The target is a response regulator from Deinococcus, with this sequence: MTAAAVVRRVLIIEDCVEDALLLGLAFEDHAPGVEVQAVSDGASGVAYCQSPDPPQVVVLDLHLPGQTGLEILMQLRLQASVPVQVVCWSSHAHPAEVQAILDHGAVAYVEKPKEVTGFGQLVQSLLTL

The starting antibody Fv, its heavy chain (HC) and light chain (LC) each numbered sequentially: VH: QVQLQESGPGLVKPSETLSLTCTVSGFDGDDPALHWVRQAPGKGLEWLGVIVRFGRTKYNTPFTSRLTISVDTSKNQFSLKLSSVTAADTAVYYCARLDFTDDDHWGQGTLVTVSS VL: EIVLTQSPDFQSVTPKEKVTITCRASQSVLNDLHWYQQKPDQSPKLLIKHASKLQSGIPSRFSGSGSGTDFTLTINSLEAEDAATYYCQQSDPLQITFGQGTKLEIK

A model of the two together, with the target as the first chain:
């Protein structure tokens, strides 16, 4: 694939350690060459994306303590050093909430997988945005 | 309120397998992450590994060939097995829930001595 | 692997003094750095999570600061009950490590 950027680095913004770990393990299983890092709050995520070599993909939990996923999405869209692709995820979201993050530039919304195979499928989709 | 209790033999012979159980009581809801941490006498804390939903595990690198963490969901019991032990594996072993959105929960710890 | 290096390894302190313990990470952990207190023959007790968030029931004389690679735990007016070993821990879910510990004793 010579026309699309290769995903080399993924940031997970997620306060639930278990969910972050499950996604990280899925990357180890299905895309071991991808560098994955997790942070537990939006400010850390935005700061990471302001670095000289930011991630190509950000997986953003809609429901973080103290700050909404929509607020963080907007900060990422405005403040990252280069554009990043933001995929939002949560265990559940109202359709209006999903529409709002898509309207504000998230490339997709996905429900957190309920089965282990769902994490592998998610990794594959994150690599081909 | 969640409570954790480690149990198992306090003495293990070299070259054998150390086997511990962590029993979780008090309702905890979903099948949350359980960590194992050990501390050799007079030494610091050493993370061994974690088990999460779907039985997925992550082990600290030095232990990947010797460590098995598993769960029996019918008994709310988690197991640690460390094979081929030596005196260097003598330690207090803790099970813990390390949920950084809430307070941690730690067991009391159990001393395992590896000696002939 | 992320290595956490604490300083000092040991400190003998006088009650009422300000005590500072540092933790340096071998690479950035952003704000995913936590502090534990462990008294002899007890399980570790979480004091501070995410660099600076003081946990419920922990005295306000404890505070944490820092981000990235350099973190500090401060006890602003040491009390005798604060004699313990203190550990930093990073919580990147893909790699969990502890610092080597800092032991505080009362003079």
């Amino acid at each position: 694939m010579t026309a699309a950027a290769v995903v080399r680095r993924v940031l997970i913004i997620e306060d639930c350690v278990e969910d972050a770990l499950l996604l990280g393990l899925a990357f180890e299983d299905h895309a071991p060459g991808v560098e994955v890092q997790a942070v537990s709050d939006g400010a850390s995520g935005v700061a990471y994306c302001q670095s000289p070599d930011p991630p190509q993909v950000v997986v953003l939990d809609l429901h973080l303590p103290g700050q909404t996923g929509l607020e963080i999405l907007m900060q990422l869209r405005l403040q990252a050093s280069v554009p990043v692709q933001v995929v939002c995820w949560s265990s559940h979201a109202h359709p209006a909430e999903v529409q709002a993050i898509l309207d504000h530039g998230a490339v997709a919304y996905v429900e957190k997988p309920k089965e282990v195979t769902g994490f592998g499928q998610l990794v594959q989709s994150l690599l081909t945005l | 309120q969640v409570q954790l209790q480690e149990s198992g033999p306090g003495l293990v012979k070299p070259s054998e397998t150390l086997s511990l159980t962590c029993t979780v009581s008090g309702f905890d809801g979903d099948d949350p992450a359980l960590h194992w941490v050990r501390q050799a006498p007079g030494k610091g804390l050493e993370w061994l590994g974690v088990i999460v939903r779907f039985g997925r595990t992550k082990y600290n690198t030095p232990f990947t060939s010797r460590l098995t963490i598993s769960v029996d969901t019918s008994k709310n019991q988690f197991s640690l097995k460390l094979s081929s032990v030596t005196a260097a594996d003598t330690a207090v072993y803790y099970c813990a829930r390390l949920d950084f959105t809430d307070d941690d929960h730690w067991g009391q710890g159990t001393l395992v001595t590896v000696s002939s | 692997e992320i290595v956490l290096t604490q300083s000092p390894d040991f400190q003998s302190v006088t009650p009422k003094e300000k005590v500072t313990i540092t933790c340096r990470a071998s690479q950035s952990v952003l704000n995913d750095l936590h502090w534990y207190q462990q008294k002899p023959d007890q399980s570790p007790k979480l004091l501070i999570k995410h660099a600076s968030k003081l946990q419920s029931g922990i005295p306000s004389r404890f505070s944490g600061s820092g981000s990235g690679t350099d973190f500090t735990l401060t006890i602003n007016s040491l009390e005798a009950e604060d004699a313990a070993t203190y550990y930093c821990q990073q919580s990147d879910p893909l790699q969990i490590t502890f610092g080597q510990g800092t032991k505080l004793e009362i003079k």

Nobody has measured binding here; every structure and outcome comes from computational prediction.

Q: HC Val52 lies against target Glu18, Leu21 and Leu22, HC Thr101 against target Asp15, and LC Pro93 against target Ala20, Leu21 and Ala38. What happens with HC Val52→Gln, HC Thr101→Pro and LC Pro93→Phe?

A: The variant is predicted to bind far more weakly, with no reliable pose. A polar group beside the leucines, a constrained loop or a bulky ring could each be responsible. The start remains the working design.

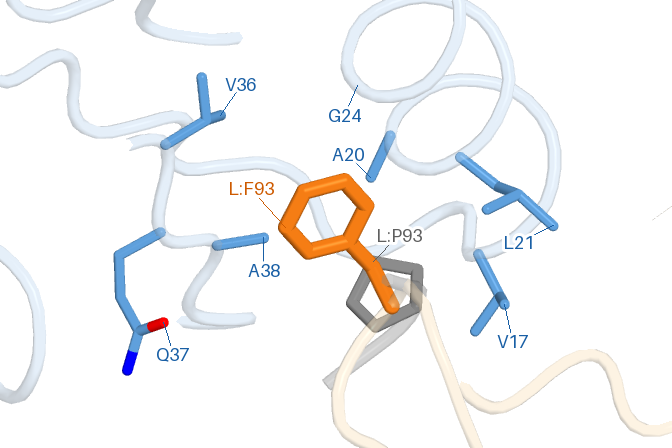
LC Pro93→Phe near target Ala20, Leu21 and Ala38, with the old side chain gray, the new orange and target residues blue. Here and below, any dashes link polar atoms that lie close in one sampled model; some don't hold up in repeat predictions, and the text doesn't count them.

Q: HC Arg53 forms salt bridges with target Glu18 and Asp19, while HC Arg56 pairs with target Asp29 and lies along Leu22, Leu25 and Val116. What about HC Arg53→Ser and Arg56→Lys, plus HC Thr101→Gln beside target Asp15?

A: These swaps are predicted to diminish binding and are dropped. The serine hydrogen-bonds to Glu18 but cannot pair charges, the lysine keeps Asp29 but leaves Leu25 and Val116, and the glutamine still meets Asp15. The arginines probably supply both charge and reach.

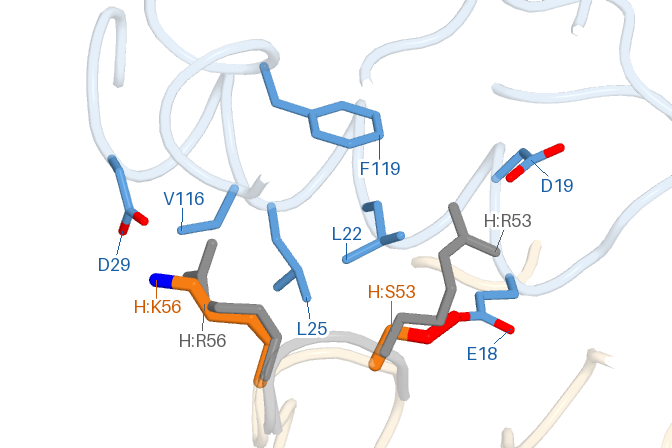
HC Arg56→Lys and Arg53→Ser with target Glu18, Asp19, Leu22 and Asp29.

Q: Neither HC Gly55 nor HC Asp104 consistently touches the target. What do Gly55→Asp and Asp104→Ala do?

A: The variant is predicted to bind more tightly and becomes the working design. Neither new residue engages the target, and although LC Pro93 gains target Gln37, the contacts don't explain the improvement.

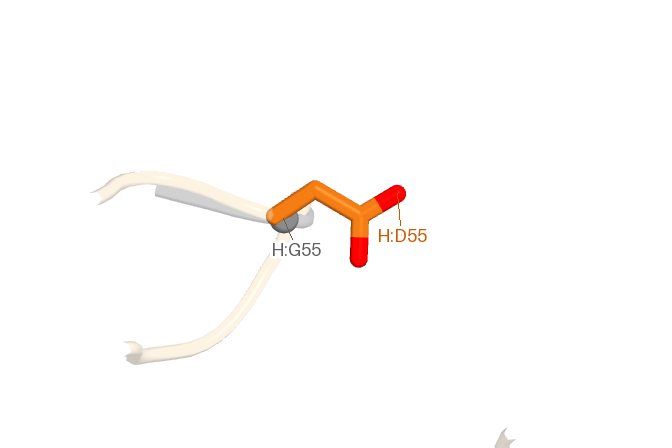
HC Gly55→Asp, with no target residue near enough to draw.

Q: HC Asp31 grazes target Glu18, and HC Lys58 rests on target Leu25 while pairing with Glu28. How do HC Asp31→Arg and Lys58→Tyr fare?

A: Weaker binding is predicted, so neither stays. The arginine only brushes Glu18. The tyrosine covers Leu25 and Glu28 but gives up the salt bridge, the likely cost.

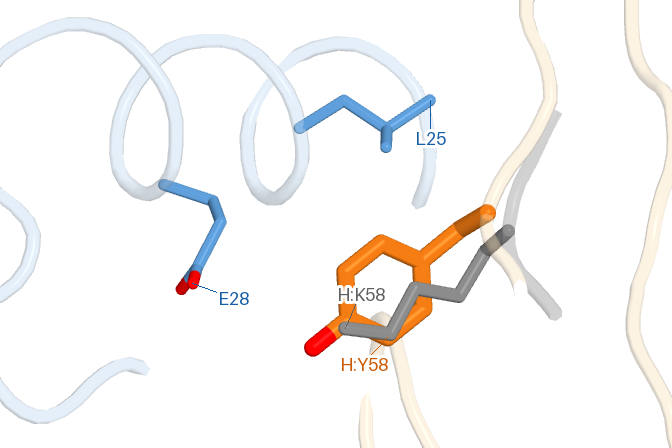
HC Lys58→Tyr beside target Leu25 and Glu28.

Q: HC Ala33 lightly touches target Glu18, HC Leu98 skims target Val17, and HC Val52 sits on target Glu18, Leu21 and Leu22. What follows from HC Ala33→Lys, Val52→Arg and Leu98→Phe?

A: Predicted binding falls sharply, and the variant is set aside without a dependable pose. Positive charges might seem to suit Glu18, but there may be too little room for such long side chains.

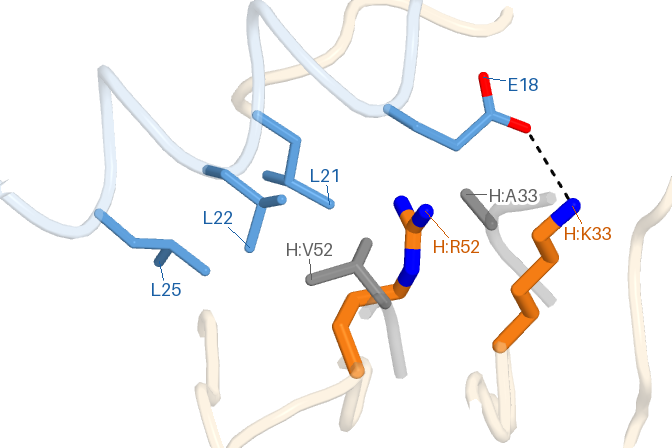
HC Val52→Arg and Ala33→Lys near target Glu18, Leu21 and Leu22.

Q: LC Ser28 makes a backbone hydrogen bond to target Gln37. What if LC Ser28→Tyr accompanies HC Val52→His, at that same site on target Leu21 and Leu22?

A: The pair is predicted to diminish binding greatly and is discarded. No trustworthy pose emerges. Gln, Arg and His at HC 52 now share this result, suggesting that the site disfavors polar side chains, though none is tested alone.

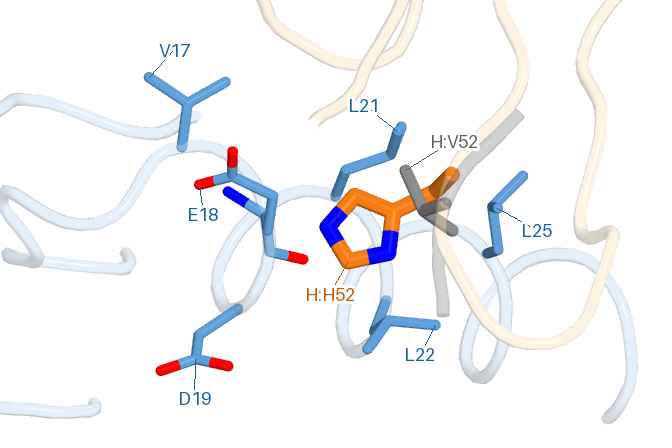
HC Val52→His among target Glu18, Leu21 and Leu22.

Q: HC Arg56 pairs with target Asp29, HC Thr101 meets target Asp15, and LC Leu30 lies on target Val39 and Tyr48. What comes of HC Arg56→Tyr, HC Thr101→Ser and LC Leu30→Val?

A: This variant is predicted to bind much more weakly, and the working design stands. The tyrosine keeps the hydrophobic contacts but loses the Asp29 salt bridge, a plausible cause. The valine stays engaged, but the serine leaves Asp15, and LC Ser28 and Pro93 release target Gln37.

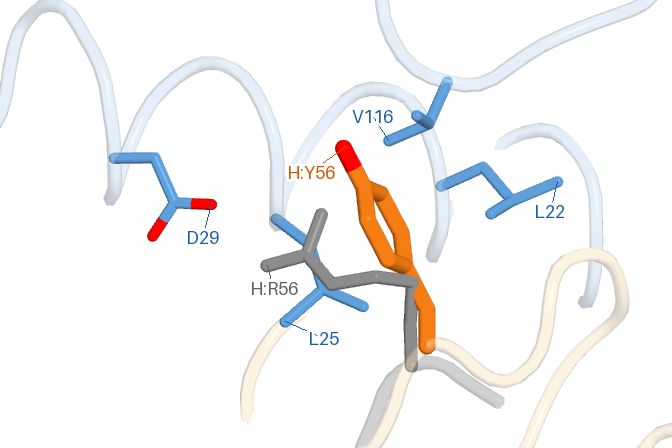
HC Arg56→Tyr with target Leu22, Leu25, Asp29 and Val116.

Q: HC Val50 contacts target Leu21, while HC Asp31 and LC Asp92 just reach target Glu18 and Val36, respectively. How about HC Asp31→His, HC Val50→Tyr and LC Asp92→Asn?

A: Together they are predicted to boost binding, and all are carried forward. The tyrosine spans target Leu21 and Leu25, and the asparagine meets target Gln37 and hydrogen-bonds to the Ala38 backbone. The histidine remains peripheral. Broader packing and less negative charge facing an acidic surface may both help.

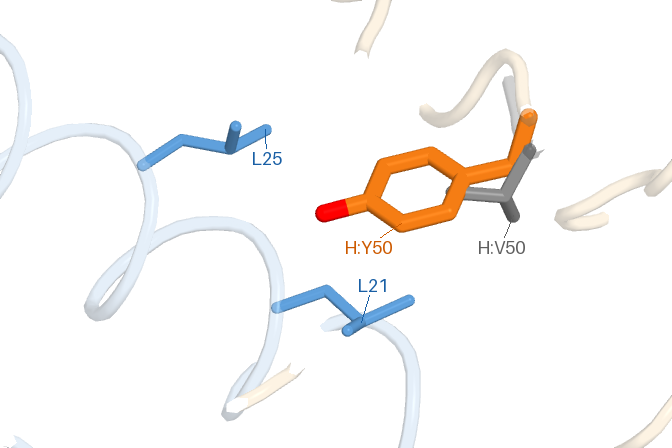
HC Val50→Tyr beside target Leu21 and Leu25.

Q: HC His31 grazes target Glu18, HC Tyr50 covers target Leu21 and Leu25, and HC Asp102 has no lasting contact. What do HC His31→Ser, Tyr50→Val and Asp102→Ser bring?

A: The prediction is weaker binding, so the working design is unchanged. The valine holds neither leucine, the serines add no contacts, and LC Leu30 and Asn31 lose backbone hydrogen bonds to target Tyr48. This supports a role for the tyrosine without isolating it.

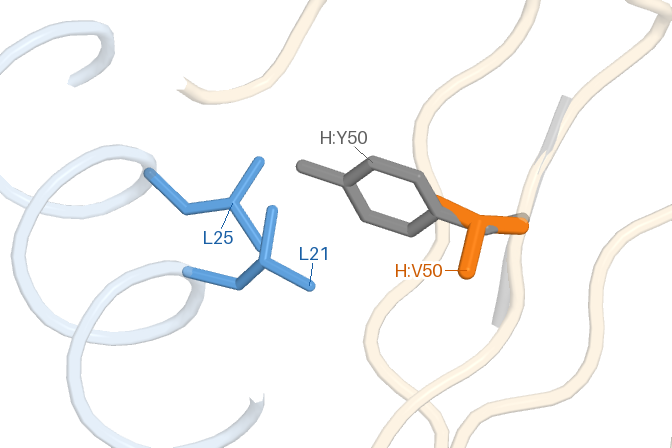
HC Tyr50→Val beside target Leu21 and Leu25.

Q: HC Phe54 nestles among target Leu22, Lys114, Glu115, Val116 and Phe119, while LC Pro93 now skims target Val36. What is the effect of HC Phe54→Leu with LC Pro93→Trp?

A: The variant is predicted to bind more weakly and is dropped. The tryptophan finds target Glu35 and Gln37, but the leucine loses the phenylalanine's whole patch, which probably needs the larger ring. The hydrogen bonds to target Tyr48 also go, and HC Arg97 replaces Arg53 in the salt bridge to target Glu18.

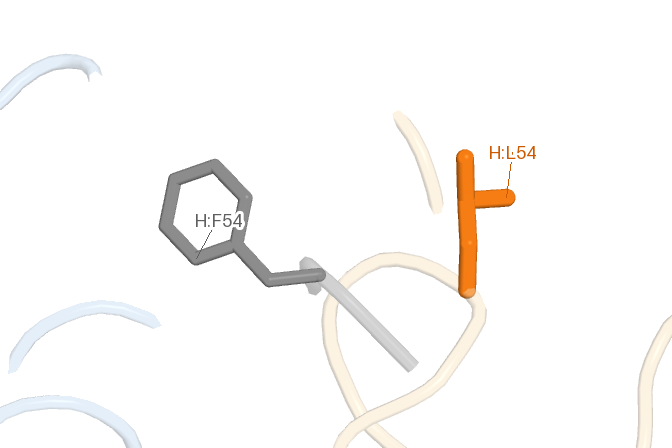
HC Phe54→Leu, with the old binder overlaid on the new pose and no target residue close enough to draw.

Q: HC Leu98 brushes target Val17, and LC Asn31 hydrogen-bonds to target Ser44 and, through backbone, Tyr48. Where do HC Leu98→Phe and LC Asn31→Leu lead?

A: Predicted binding is about the same, and the swaps are not kept. The phenylalanine stays marginal, the new leucine disengages, and LC Leu30 leaves target Gln37 and Val39. HC Arg97 again takes over from Arg53 at target Glu18, now also contacted by HC Ala33, which may offset the losses.

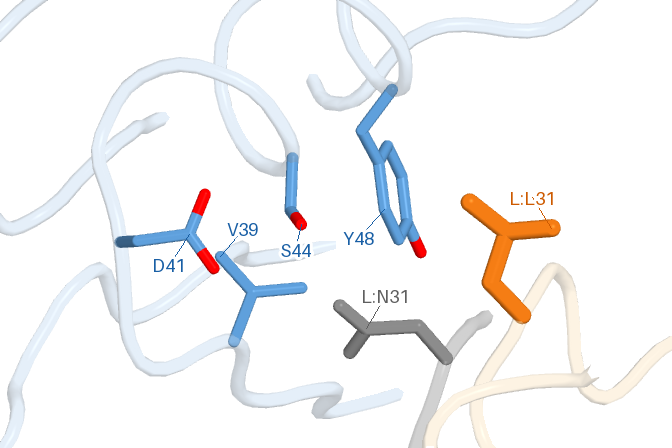
LC Asn31→Leu near target Val39, Asp41, Ser44 and Tyr48.

Q: HC Pro32 hardly reaches target Glu18, HC Val52 lies on target Glu18, Leu21 and Leu22, and LC Ile96 has no stable contact. What about HC Pro32→His, HC Val52→Leu and LC Ile96→Trp?

A: This combination is predicted to bind more tightly and becomes the working design. The histidine makes a backbone hydrogen bond to Glu18, the leucine keeps the valine's partners, and the tryptophan reaches target Val17 and Leu21. HC Ala33 also settles on Glu18, though HC Phe54 loses target Val116. HC 52 apparently accepts extra bulk if it is aliphatic, but the credit cannot be divided.

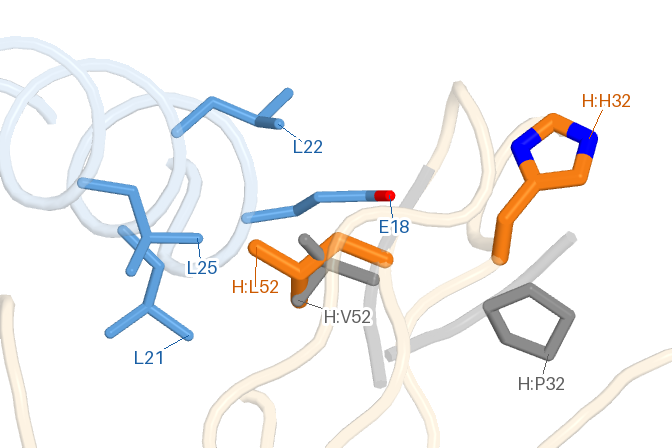
HC Val52→Leu and Pro32→His with target Glu18, Leu21 and Leu22.

Q: HC Arg53 bridges target Glu18 and Asp19, HC Phe100 grazes target Val17, and LC Asp32 skims target Ala38 and Val39. How do HC Arg53→Lys, HC Phe100→Ile and LC Asp32→Leu compare?

A: They are predicted to diminish binding severely, and none is retained. The lysine still touches Glu18 but forms neither salt bridge, while the other new residues stay marginal. The LC also loses contacts with target Gln37 and its Lys53 salt bridge to target Asp41. Arginine's broad guanidinium group may span neighboring acids as lysine's amine cannot.

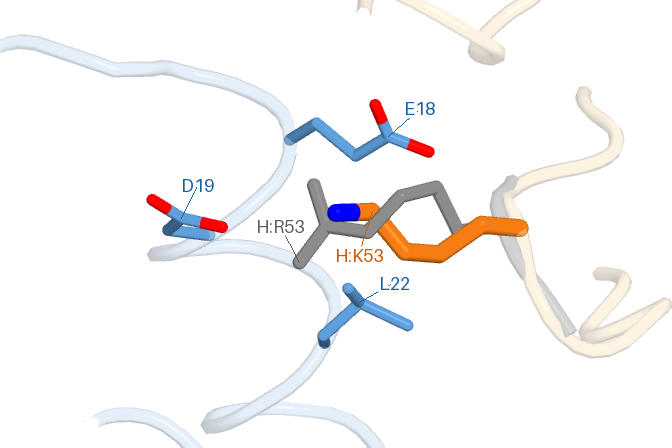
HC Arg53→Lys with target Glu18, Asp19 and Leu22.

Q: HC Thr101 contacts target Asp15, LC Pro93 target Gln37 and Ala38, and LC Trp96 target Val17 and Leu21. What results from HC Thr101→Ser, LC Pro93→Lys and LC Trp96→Tyr?

A: Little changes in predicted binding, and the working design stays. All three new residues touch the target only lightly, while LC Asn92 gains a hydrogen bond to Gln37 as LC Ser28 loses its own. These positions seem fairly tolerant.

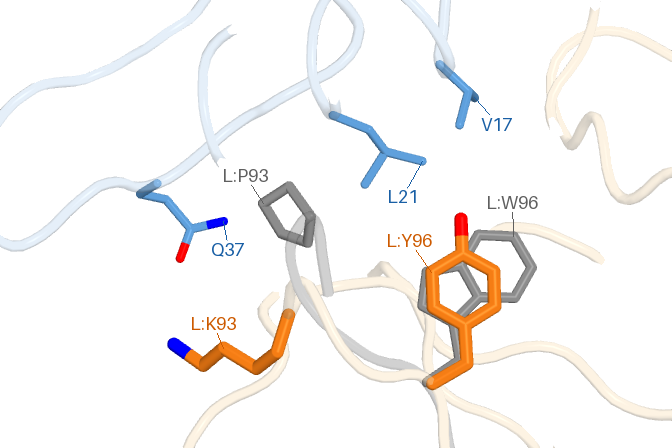
LC Pro93→Lys and Trp96→Tyr near target Val17, Leu21 and Gln37, with the old binder overlaid on the new pose.

Q: HC His31 sits at the edge of target Glu18, HC Arg53 pairs with target Glu18 and Asp19, and HC Leu98 brushes target Val17. What happens with HC His31→Asp, Arg53→Lys and Leu98→Val?

A: The variant is predicted to bind more weakly and is not adopted. The lysine keeps a salt bridge only to Asp19, the aspartate puts negative charge near Glu18, and the valine loses touch. Poorer charge matching is a likely reason, though contacts elsewhere shift too.

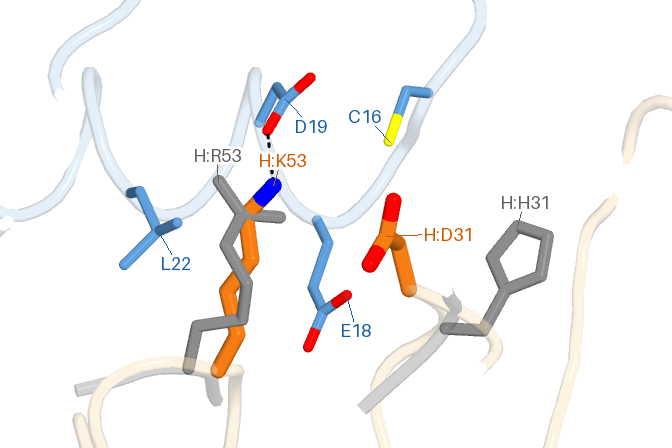
HC Arg53→Lys and His31→Asp near target Glu18, Asp19 and Leu22.

The best design overall is predicted to bind far more tightly than the start. It carries HC Asp31→His, Pro32→His, Val50→Tyr, Val52→Leu, Gly55→Asp and Asp104→Ala, with LC Asp92→Asn and Ile96→Trp.

Its sequence: VH: QVQLQESGPGLVKPSETLSLTCTVSGFDGDHHALHWVRQAPGKGLEWLGYILRFDRTKYNTPFTSRLTISVDTSKNQFSLKLSSVTAADTAVYYCARLDFTDDAHWGQGTLVTVSS VL: EIVLTQSPDFQSVTPKEKVTITCRASQSVLNDLHWYQQKPDQSPKLLIKHASKLQSGIPSRFSGSGSGTDFTLTINSLEAEDAATYYCQQSNPLQWTFGQGTKLEIK

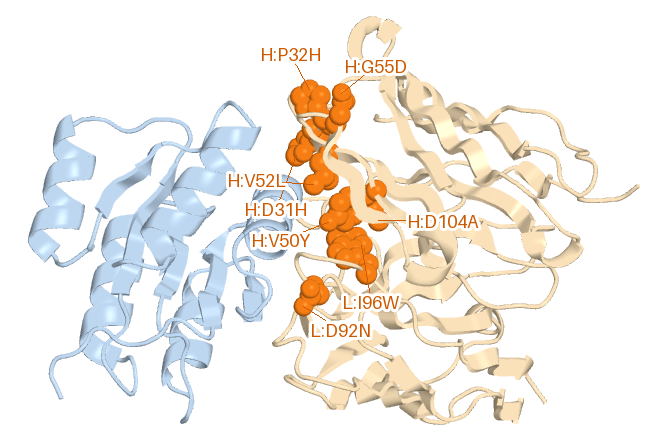
The whole final complex, with the target pale blue, the binder pale orange and side chains that differ from the start as orange spheres.

For this target, the predictions favor hydrophobic cover over its helical Val17, Leu21, Leu22 and Leu25, bordered by positive charge. That means an aliphatic Val or Leu at HC 52 and aromatic rings at HC 50 and 54. It also means Arg at HC 53 for target Glu18 and Asp19, Arg at HC 56 for target Asp29, and Lys at HC 58 for target Glu28.

HC His32, LC Asn92 and LC Trp96 add supporting contacts, while LC 31, LC 96 and HC 101 allow some variation. The predictions argue against polar side chains at HC 52, an acid at HC 31, and replacing the salt-bridging HC arginines, even with lysine. Because every variant combines swaps, each of these preferences is an inference.